Side-chain substitutions in a nanobody against the TPR protein PA0015

This site on the TPR repeat-containing protein PA0015 posed a problem of mixed chemistry. Its helices exposed methionine, leucine and phenylalanine alongside several lysines, while its loops added asparagine, aspartate and tyrosine. A binder had to cover the nonpolar surface while leaving each polar group either a partner or access to water.

Target sequence: MMIEGLEKMLAKGVDNALLRFGLGKGYLDAGDAERAAEHLQRCVEQDPKYSAGWKLLGKARQAAGDLAGARQAWEQGLATAATHGDKQAEKEMTVFLRKLDRART

Starting nanobody (VHH): EVQLVESGGGVVQPGGSLRLSCAASGFTFSIAAMYWYRQAAGIERELIASIERRGNTFYVDSVKGRFTISRDNSENTMYLQMNSLRAEDTGLYYCAALTLDGETDDISLYWGQGTLVTVSS

The two are predicted to dock like this:
């Protein structure tokens, strides 16, 4: 339902970071991690200061099996959050990176 | 509770101007993407303009150059300045908001009740 409405906006030419985040979250919840990652990549390109976008991009890439891409997303998101003082996002992505390191064999 | 309340609609002659307002509450306005839609009688409501948190705007061709969307984050209010109005601009004008909850990362789309604009000679 949400996906369909946001796709209609995109088809009309509305394209912004929050729209892309909504599509990314919708596709990830629906189990389409690859499409989710595509939208979330556009989200962070349009607004790199959008910490929620980086957090979810890493999760979408991880769900798609792209662990290197997930790491890159969370490392870039962590650096960006530090630059603009988003302490909560820093803590969250630090945890994601730590968990990713523990899961590697 | 999220609320979007439109105002400023009315009756105006062709070539006239109106300014619509959308007063918002119940969400973090400054990070929301805001939209104006309109619905003529018997037609599906259509997007006409949008403004996102960084101030970037979009307009459909039929209103470009005549309508200006803006937002005032200190007043939690979005505006639509409508100039050079035409008969085909008649309709019910809806405010909409795509919102983000900063704590849960939940995203939602909310709608106002609409304000009527009538352009007639």
């Amino acid at each position: 339902m949400m996906i369909e409405g946001l796709e209609k906006m995109l088809a009309k030419g509305v394209d912004n970071a929050l729209l892309r985040f909504g599509l990314g979250k919708g596709y990830l919840d629906a189990g389409d991690a690859e499409r989710a990652a595509e939208h979330l990549q556009r989200c962070v390109e349009q607004d790199p200061k959008y910490s929620a976008g980086w957090k979810l991009l890493g999760k979408a890439r991880q769900a798609a099996g792209d662990l290197a891409g997930a790491r890159q997303a969370w490392e870039q998101g962590l650096a960006t959050a530090a630059t603009h003082g988003d302490k909560q996002a820093e803590k969250e992505m630090t945890v994601f990176l730590r968990k990713l390191d523990r899961a590697r064999t | 509770e999220v609320q979007l309340v439109e105002s400023g609609g009315g009756v105006v002659q062709p070539g006239g101007s109106l300014r619509l307002s959308c007063a918002a509450s119940g969400f973090t306005f400054s990070i929301a993407a805001m939209y104006w839609y309109r619905q003529a009688a018997g037609i599906e409501r259509e997007l006409i303009a949008s403004i996102e948190r960084r101030g970037n705007t979009f307009y459909v061709d039929s209103v470009k150059g005549r309508f200006t969307i803006s937002r005032d984050n200190s007043e939690n209010t979005m505006y639509l300045q409508m100039n050079s109005l035409r008969a085909e601009d008649t309709g019910l004008y809806y405010c909409a908001a795509l919102t983000l909850d900063g704590e849960t990362d939940d995203i939602s789309l909310y709608w106002g009740q609409g304000t009527l604009v009538t352009v007639s000679s």

All structures and changes in binding described here came from computation, not from experiment. Residues are numbered sequentially along each chain, without an antibody numbering scheme.

In the starting model, the nanobody's CDR1 placed Tyr35 against target Met9. In CDR2, Glu52 lay against target Asn16, Arg53 formed a salt bridge with target Asp47, Arg54 hydrogen-bonded to the backbone of target Gln46, and Phe58 covered target Lys12, Gly13 and Val14. In CDR3, Leu98, Leu100 and Ile107 made mostly nonpolar contacts, and Asp105 paired with target Lys55. Each variant was made by substituting residues in the best design so far.

1. Ser50 to Met in CDR2 and Asp105 to Val in CDR3 were predicted to weaken binding greatly. Ser50 had only grazed target Val14, whereas Asp105 had held the salt bridge to target Lys55. Valine cannot pair with lysine, which may have mattered, but the variant had no reliable bound model in which to examine either change.

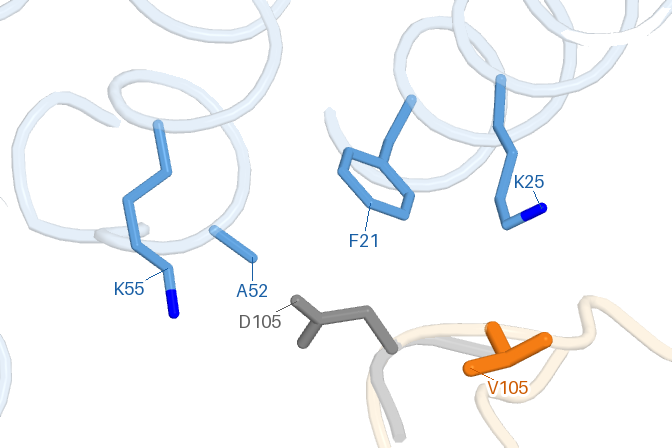
Asp105 to Val near target Phe21, Lys25 and Lys55, with the old side chain in gray, the new one in orange and target residues in blue. These views use one predicted model apiece and draw its polar contacts as dashes; the text follows the consensus of the predictions, so the two can differ.

2. With Phe58 to Tyr and Asp105 to Trp, the modelled interface deteriorated sharply, and the nanobody could not be placed with confidence. The ring covering target Lys12, Gly13 and Val14 gained a hydroxyl, and a bulky neutral indole replaced the acid facing target Lys55. Either could have been responsible.

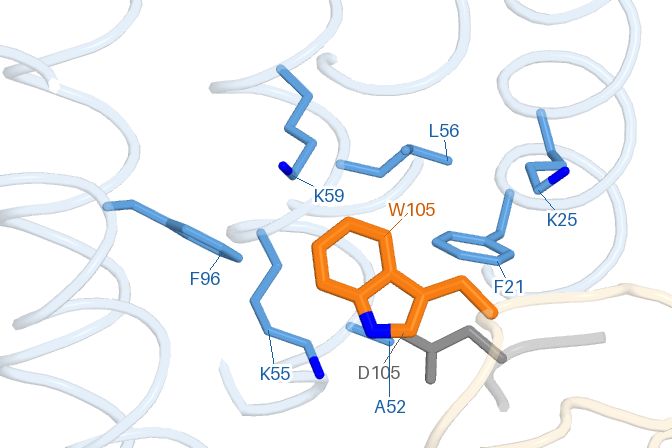
Asp105 to Trp among target residues including Phe21, Lys55, Leu56 and Phe96.

3. Arg53 to Lys, Asn56 to Ser and Ile107 to Phe were together computed to be very unfavorable. No trustworthy pose emerged. Lysine kept the charge that had paired with target Asp47, and Asn56 had lacked a steady contact. Ile107 had sat against target Leu18 and Gly22, where a rigid ring may have been too large.

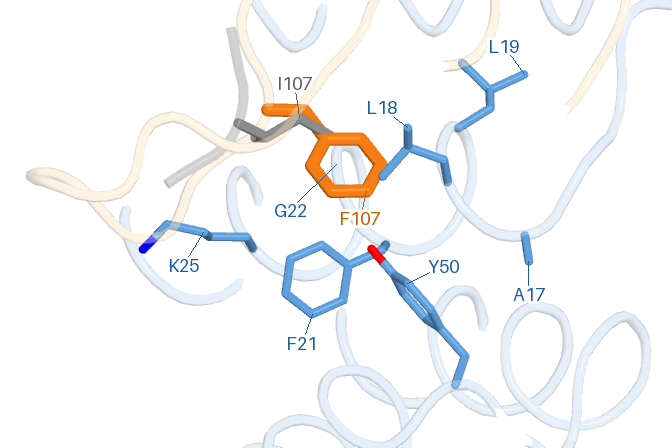
Ile107 to Phe, overlaid on the earlier pose, with target Leu18, Phe21 and Gly22.

4. Combining Arg54 to Tyr, Phe58 to Ser and Asp105 to Glu was predicted to weaken binding, and the starting design stayed in place. Glutamate preserved the charge facing target Lys55, but the ring over target Lys12 to Val14 was gone, as was the arginine bonded to target Gln46. The new contacts were too uncertain to interpret.

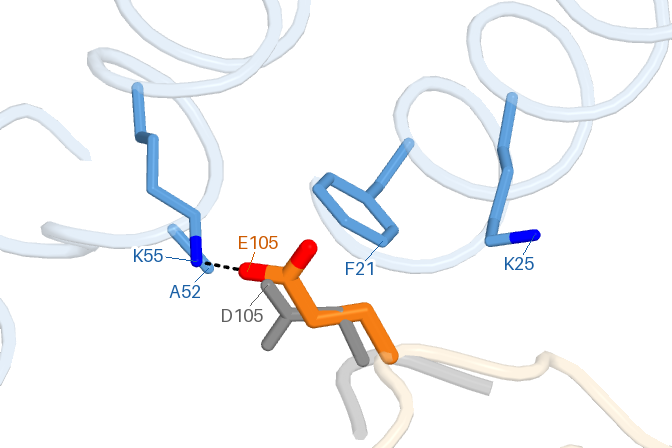
Asp105 to Glu beside target Phe21, Lys25, Ala52 and Lys55.

5. Ala33 to Ser in CDR1, with Asp106 to Asn and Ile107 to Val in CDR3, improved the modelled interface, and all three were carried forward. Valine kept the contact with target Gly22 and exchanged target Leu18 for Met2 and Phe21, while nanobody Asp105 also settled against Phe21. Position 33 still only brushed target Asn16 and Leu18, as did position 106 with target Lys25. The smaller valine may have let CDR3 seat better, although its effect was not isolated.

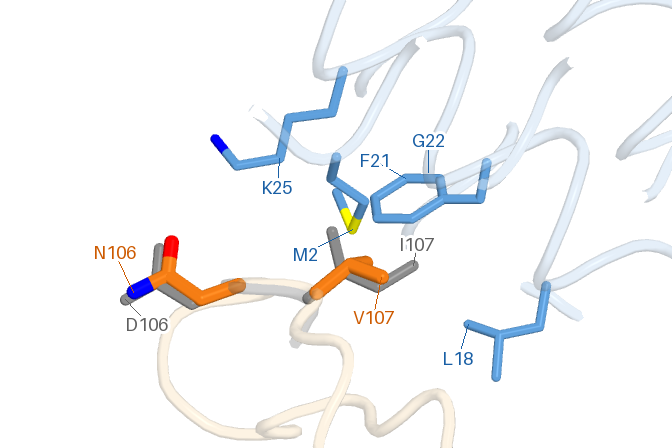
Ile107 to Val and Asp106 to Asn with target Met2, Leu18, Phe21, Gly22 and Lys25.

6. Arg54 to Gly, Leu98 to Trp and Leu100 to Tyr brought a large predicted loss of binding. Leu98 had rested on target Leu6 and Leu18, and Leu100 on target Tyr50, while Arg54 by then only skimmed target Gln46 and Asp47. Crowding by the aromatics or a looser CDR2 was plausible, but there was no dependable pose to check.

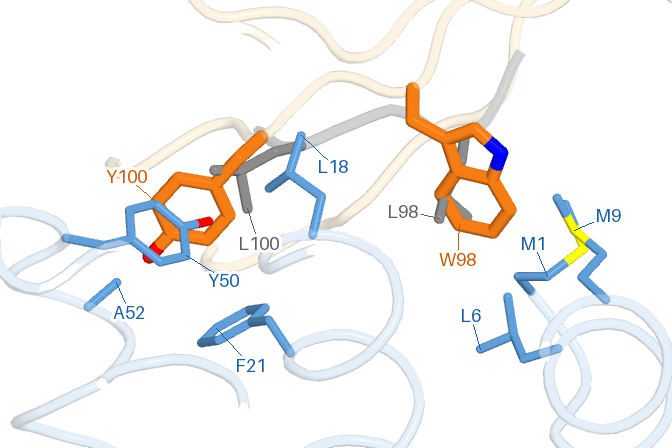
Leu98 to Trp and Leu100 to Tyr near target Leu6, Leu18, Phe21 and Tyr50.

7. Leu100 to Arg, on its own, was predicted to strengthen binding and joined the best design so far. Leucine had simply leaned on target Tyr50. Arginine hydrogen-bonded to that tyrosine and lay against target Phe21 and Ala52, so its aliphatic stem and polar tip apparently suited this partly polar patch. Nearby, target Lys25 gained packing from nanobody Asp105 and a hydrogen bond from nanobody Asn106.

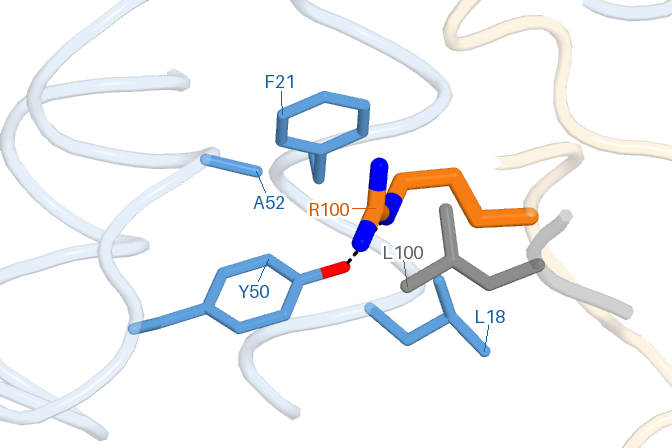
Leu100 to Arg with target Leu18, Phe21, Tyr50 and Ala52.

8. Ala32 to Ile in CDR1 was computed to be strongly unfavorable. Isoleucine made fuller contact with target Leu18, which alanine had hardly reached, but the salt bridge between nanobody Arg53 and target Asp47 disappeared. The branched side chain probably displaced the neighboring loop, so that a local gain in packing cost an interaction elsewhere.

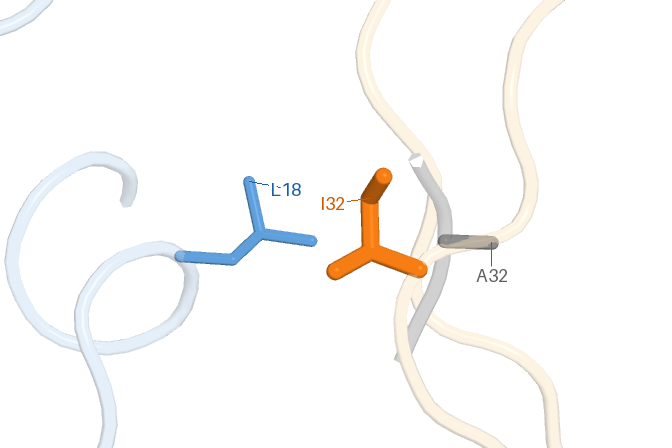
Ala32 to Ile next to target Leu18.

9. After Ala32 to Leu and Leu98 to His, the modelled interface deteriorated severely. The nanobody adopted a different pose. Position 98 left target Leu6 and Leu18 for target Leu78 and Thr94, hydrogen-bonding to the threonine, and position 32 grazed target Arg98 instead of Leu18. A polar ring may have suited the original leucine patch poorly, though extra bulk at 32 had already been costly alone.

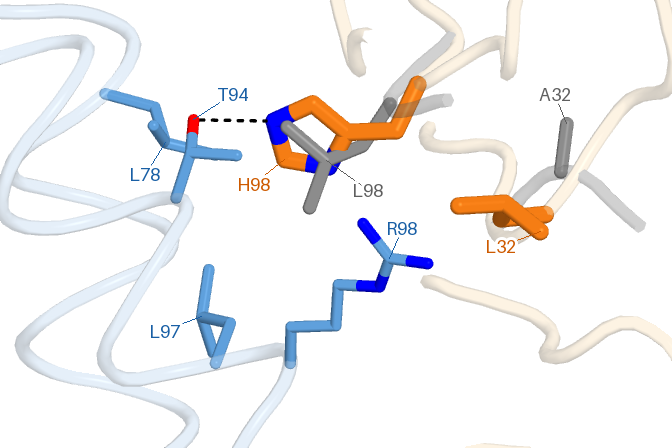
Leu98 to His and Ala32 to Leu, with the old binder overlaid on the new pose, near target Leu78, Thr94 and Arg98.

10. Ala32 to Ser, Ser33 to Arg and Arg53 to Gln were expected to weaken binding substantially. The small residues at 32 and 33 had lain at the edge of target Leu18, where arginine might not have fitted, and glutamine lacked the charge to form a salt bridge with target Asp47. An uncertain pose left both ideas unconfirmed.

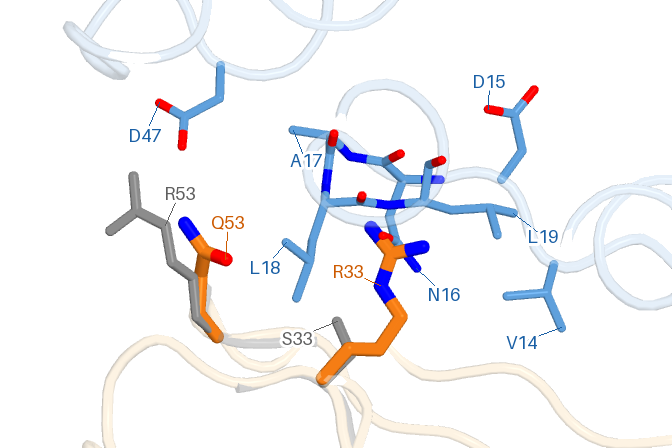
Ser33 to Arg and Arg53 to Gln, overlaid on the earlier pose, with target Asn16, Leu18 and Asp47.

11. The CDR3 pair Thr104 to Arg and Asn106 to Leu was computed to be highly unfavorable, and gave no credible bound arrangement. Thr104 had lightly touched target Lys25, and Asn106 had hydrogen-bonded to it. A leucine side chain could not make that bond, and arginine may have brought a repelling charge near the lysine.

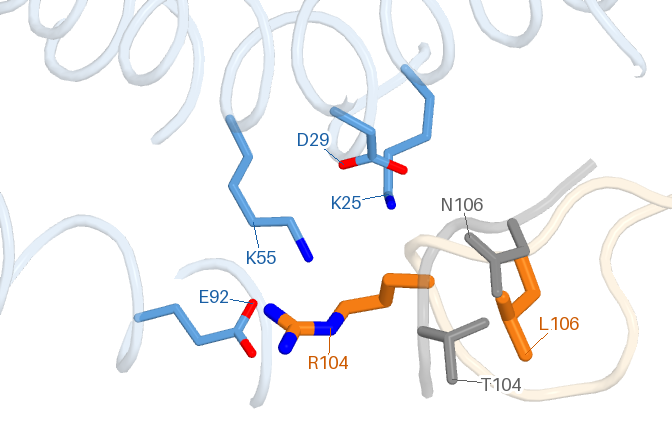
Thr104 to Arg and Asn106 to Leu, overlaid on the earlier pose, near target Lys25, Asp29 and Lys55.

12. Ser33 to Ala and Arg100 to Leu, both returns to the starting residues, were predicted to weaken binding. Position 33 kept its marginal contact with target Asn16 and Leu18. Leucine lay against target Phe21 and Tyr50 but lost the Ala52 contact and the hydrogen bond to Tyr50, in keeping with the benefit of arginine in variant 7.

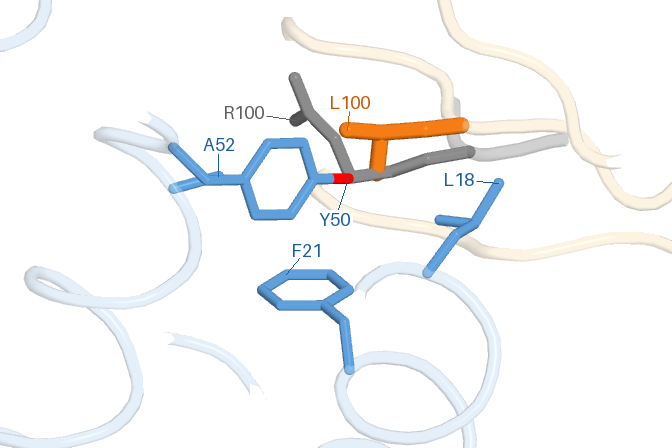
Arg100 to Leu with target Leu18, Phe21, Tyr50 and Ala52.

13. With Ser50 to Ile and Arg100 to Tyr, the modelled interface deteriorated greatly. Tyrosine still covered target Phe21 and Ala52 but made no hydrogen bond to target Tyr50, and nanobody position 50 brushed target Asn16 in place of Val14. Nanobody Phe58 also lost target Gly13, and Leu98 lost target Leu6, suggesting that the disturbance spread across the binding face.

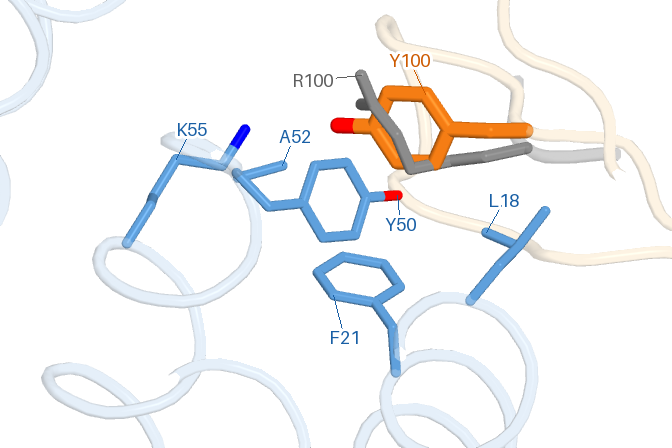
Arg100 to Tyr among target Phe21, Tyr50, Ala52 and Lys55.

14. Ser33 to Tyr, Tyr35 to Trp and Asn106 to Tyr made predicted binding much weaker. All three added bulk, respectively beside target Asn16 and Leu18, against target Met9, and at the hydrogen bond to target Lys25. There may have been too little room, but the pose was too doubtful to show where.

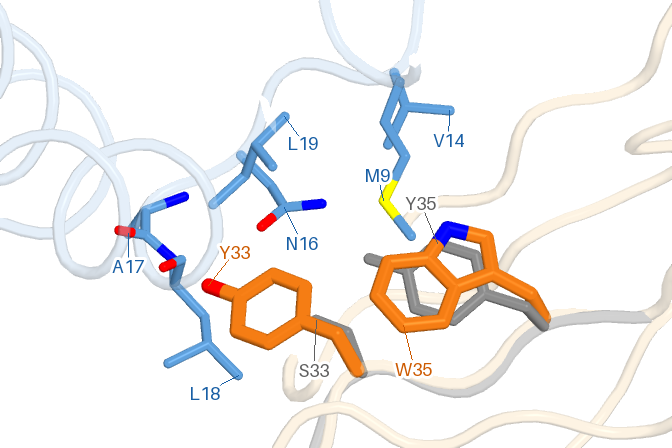
Tyr35 to Trp and Ser33 to Tyr, overlaid on the earlier pose, with target Met9, Asn16 and Leu18.

15. Arg53 to Lys alone left predicted binding essentially unchanged, and arginine was retained. Lysine preserved the salt bridge to target Asp47, so positive charge seemed to matter more than the group carrying it. This also made the other substitutions in variant 3 the likelier cause of that loss, although the background had since changed.

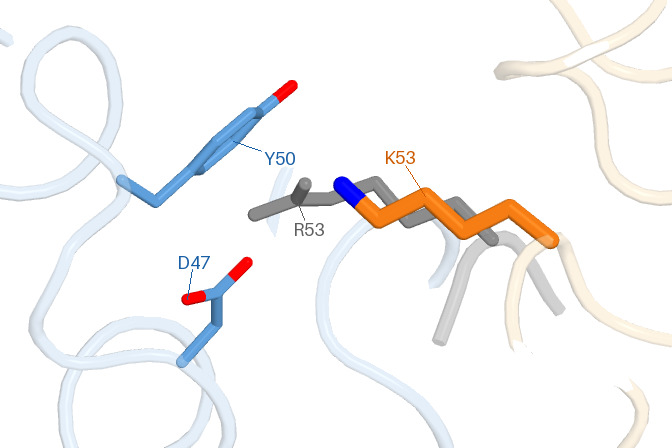
Arg53 to Lys beside target Asp47 and Tyr50.

16. Ser33 to Arg together with Leu98 to His was computed to be very unfavorable. A long charged residue replaced the small one near target Asn16 and Leu18, and a polar ring replaced the leucine on target Leu6 and Leu18. No reliable pose resulted. Both substitutions had appeared in earlier losses, but neither was tested alone.

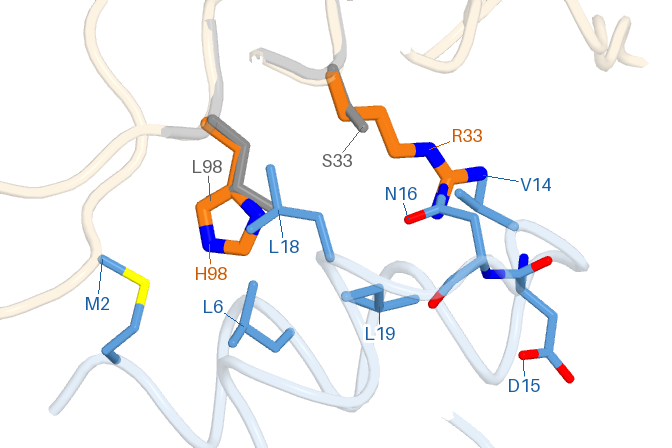
Leu98 to His and Ser33 to Arg, overlaid on the earlier pose, near target Leu6, Asn16 and Leu18.

17. Glu52 to Leu in CDR2 and Leu109 to Arg in CDR3 were predicted to weaken binding drastically. Glu52 had met the polar target Asn16, and Leu109 the nonpolar target Met9. Each substitution reversed the character of a matched contact, a reasonable explanation even though the variant's own contacts could not be established.

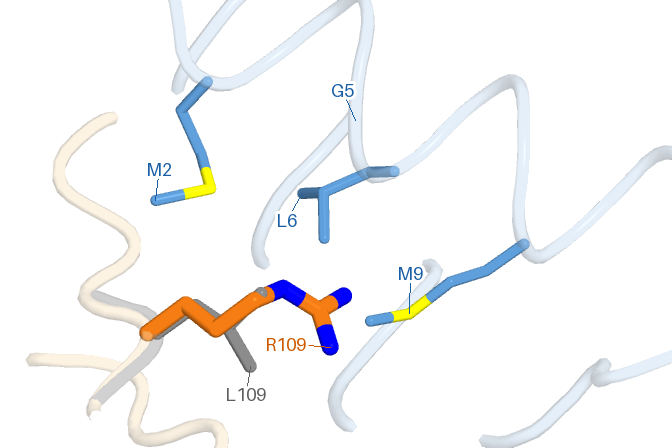
Leu109 to Arg, overlaid on the earlier pose, with target Met2, Leu6 and Met9.

18. With Ile31 to Glu in CDR1 and Ser108 to Thr in CDR3, the modelled interface improved, and both were kept. Before and after, position 31 only grazed target Leu18 and position 108 only grazed target Met2. The contacts did not explain the gain.

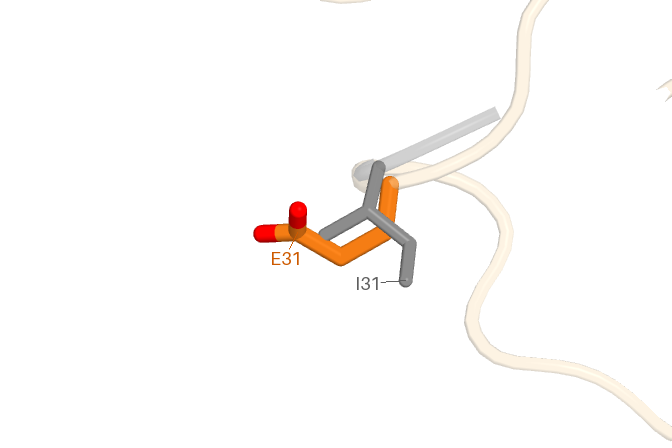
Ile31 to Glu, with no target residue close enough to be drawn.

19. Gly102 to Arg and Asn106 to Arg were computed to be unfavorable and were not adopted. Position 102 had no consistent target contact in either form. At 106, the hydrogen bond to target Lys25 gave way to a glancing touch, presumably because an arginine side chain could not accept that bond and shared the lysine's charge.

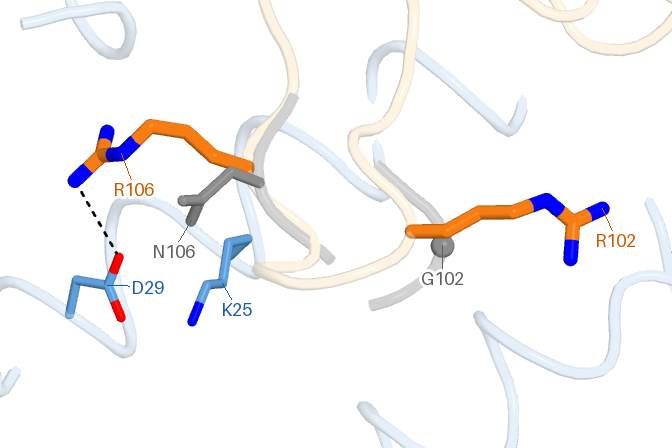
Asn106 to Arg and Gly102 to Arg near target Lys25 and Asp29.

The best design overall was variant 18, whose modelled interface was confidently placed and far better than the starting one. It carried Ile31 to Glu, Ala33 to Ser, Leu100 to Arg, Asp106 to Asn, Ile107 to Val and Ser108 to Thr.

Final sequence: EVQLVESGGGVVQPGGSLRLSCAASGFTFSEASMYWYRQAAGIERELIASIERRGNTFYVDSVKGRFTISRDNSENTMYLQMNSLRAEDTGLYYCAALTRDGETDNVTLYWGQGTLVTVSS

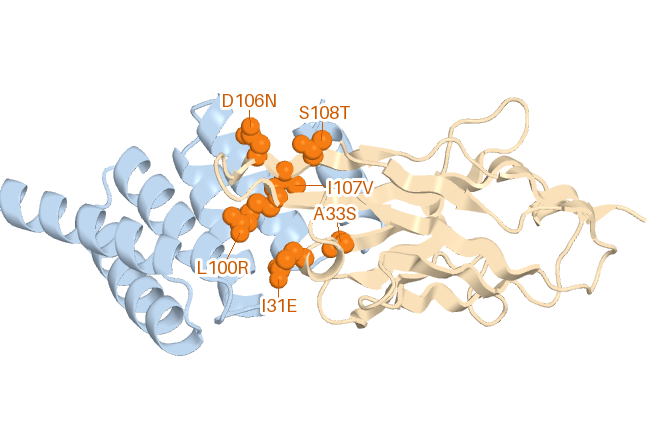
The whole final complex, with the target in pale blue, the nanobody in pale orange and side chains that differ from the start as orange spheres.

Over the target's nonpolar surface, the predictions favored aliphatic side chains of modest size: nanobody Leu98 on target Leu6 and Leu18, Val107 on target Phe21 and Gly22, and Leu109 on target Met9. Nanobody Tyr35 shared that methionine, Phe58 covered target Lys12 to Val14, and framework Leu47 also met target Lys12.

Around this core they favored specific polar partners. Target Asp47 accepted either arginine or lysine at nanobody position 53, and in the final model it also paired with Arg54, which bonded to the backbone of target Gln46. Nanobody Asp105 supplied the acid for target Lys55, and Asn106 a neutral hydrogen-bonding partner for target Lys25. Arg100, which combined packing with a hydrogen bond to target Tyr50, was the only gain traced to a single substitution.

The predictions disfavored bulk at nanobody position 32, where isoleucine alone was costly despite its added packing. On the less direct evidence of combined substitutions, they also disfavored large residues at 33, aromatic rings at 98, 100 or 107, a charge at 109, and removal of the partners for target Asp47, Lys55 and Lys25.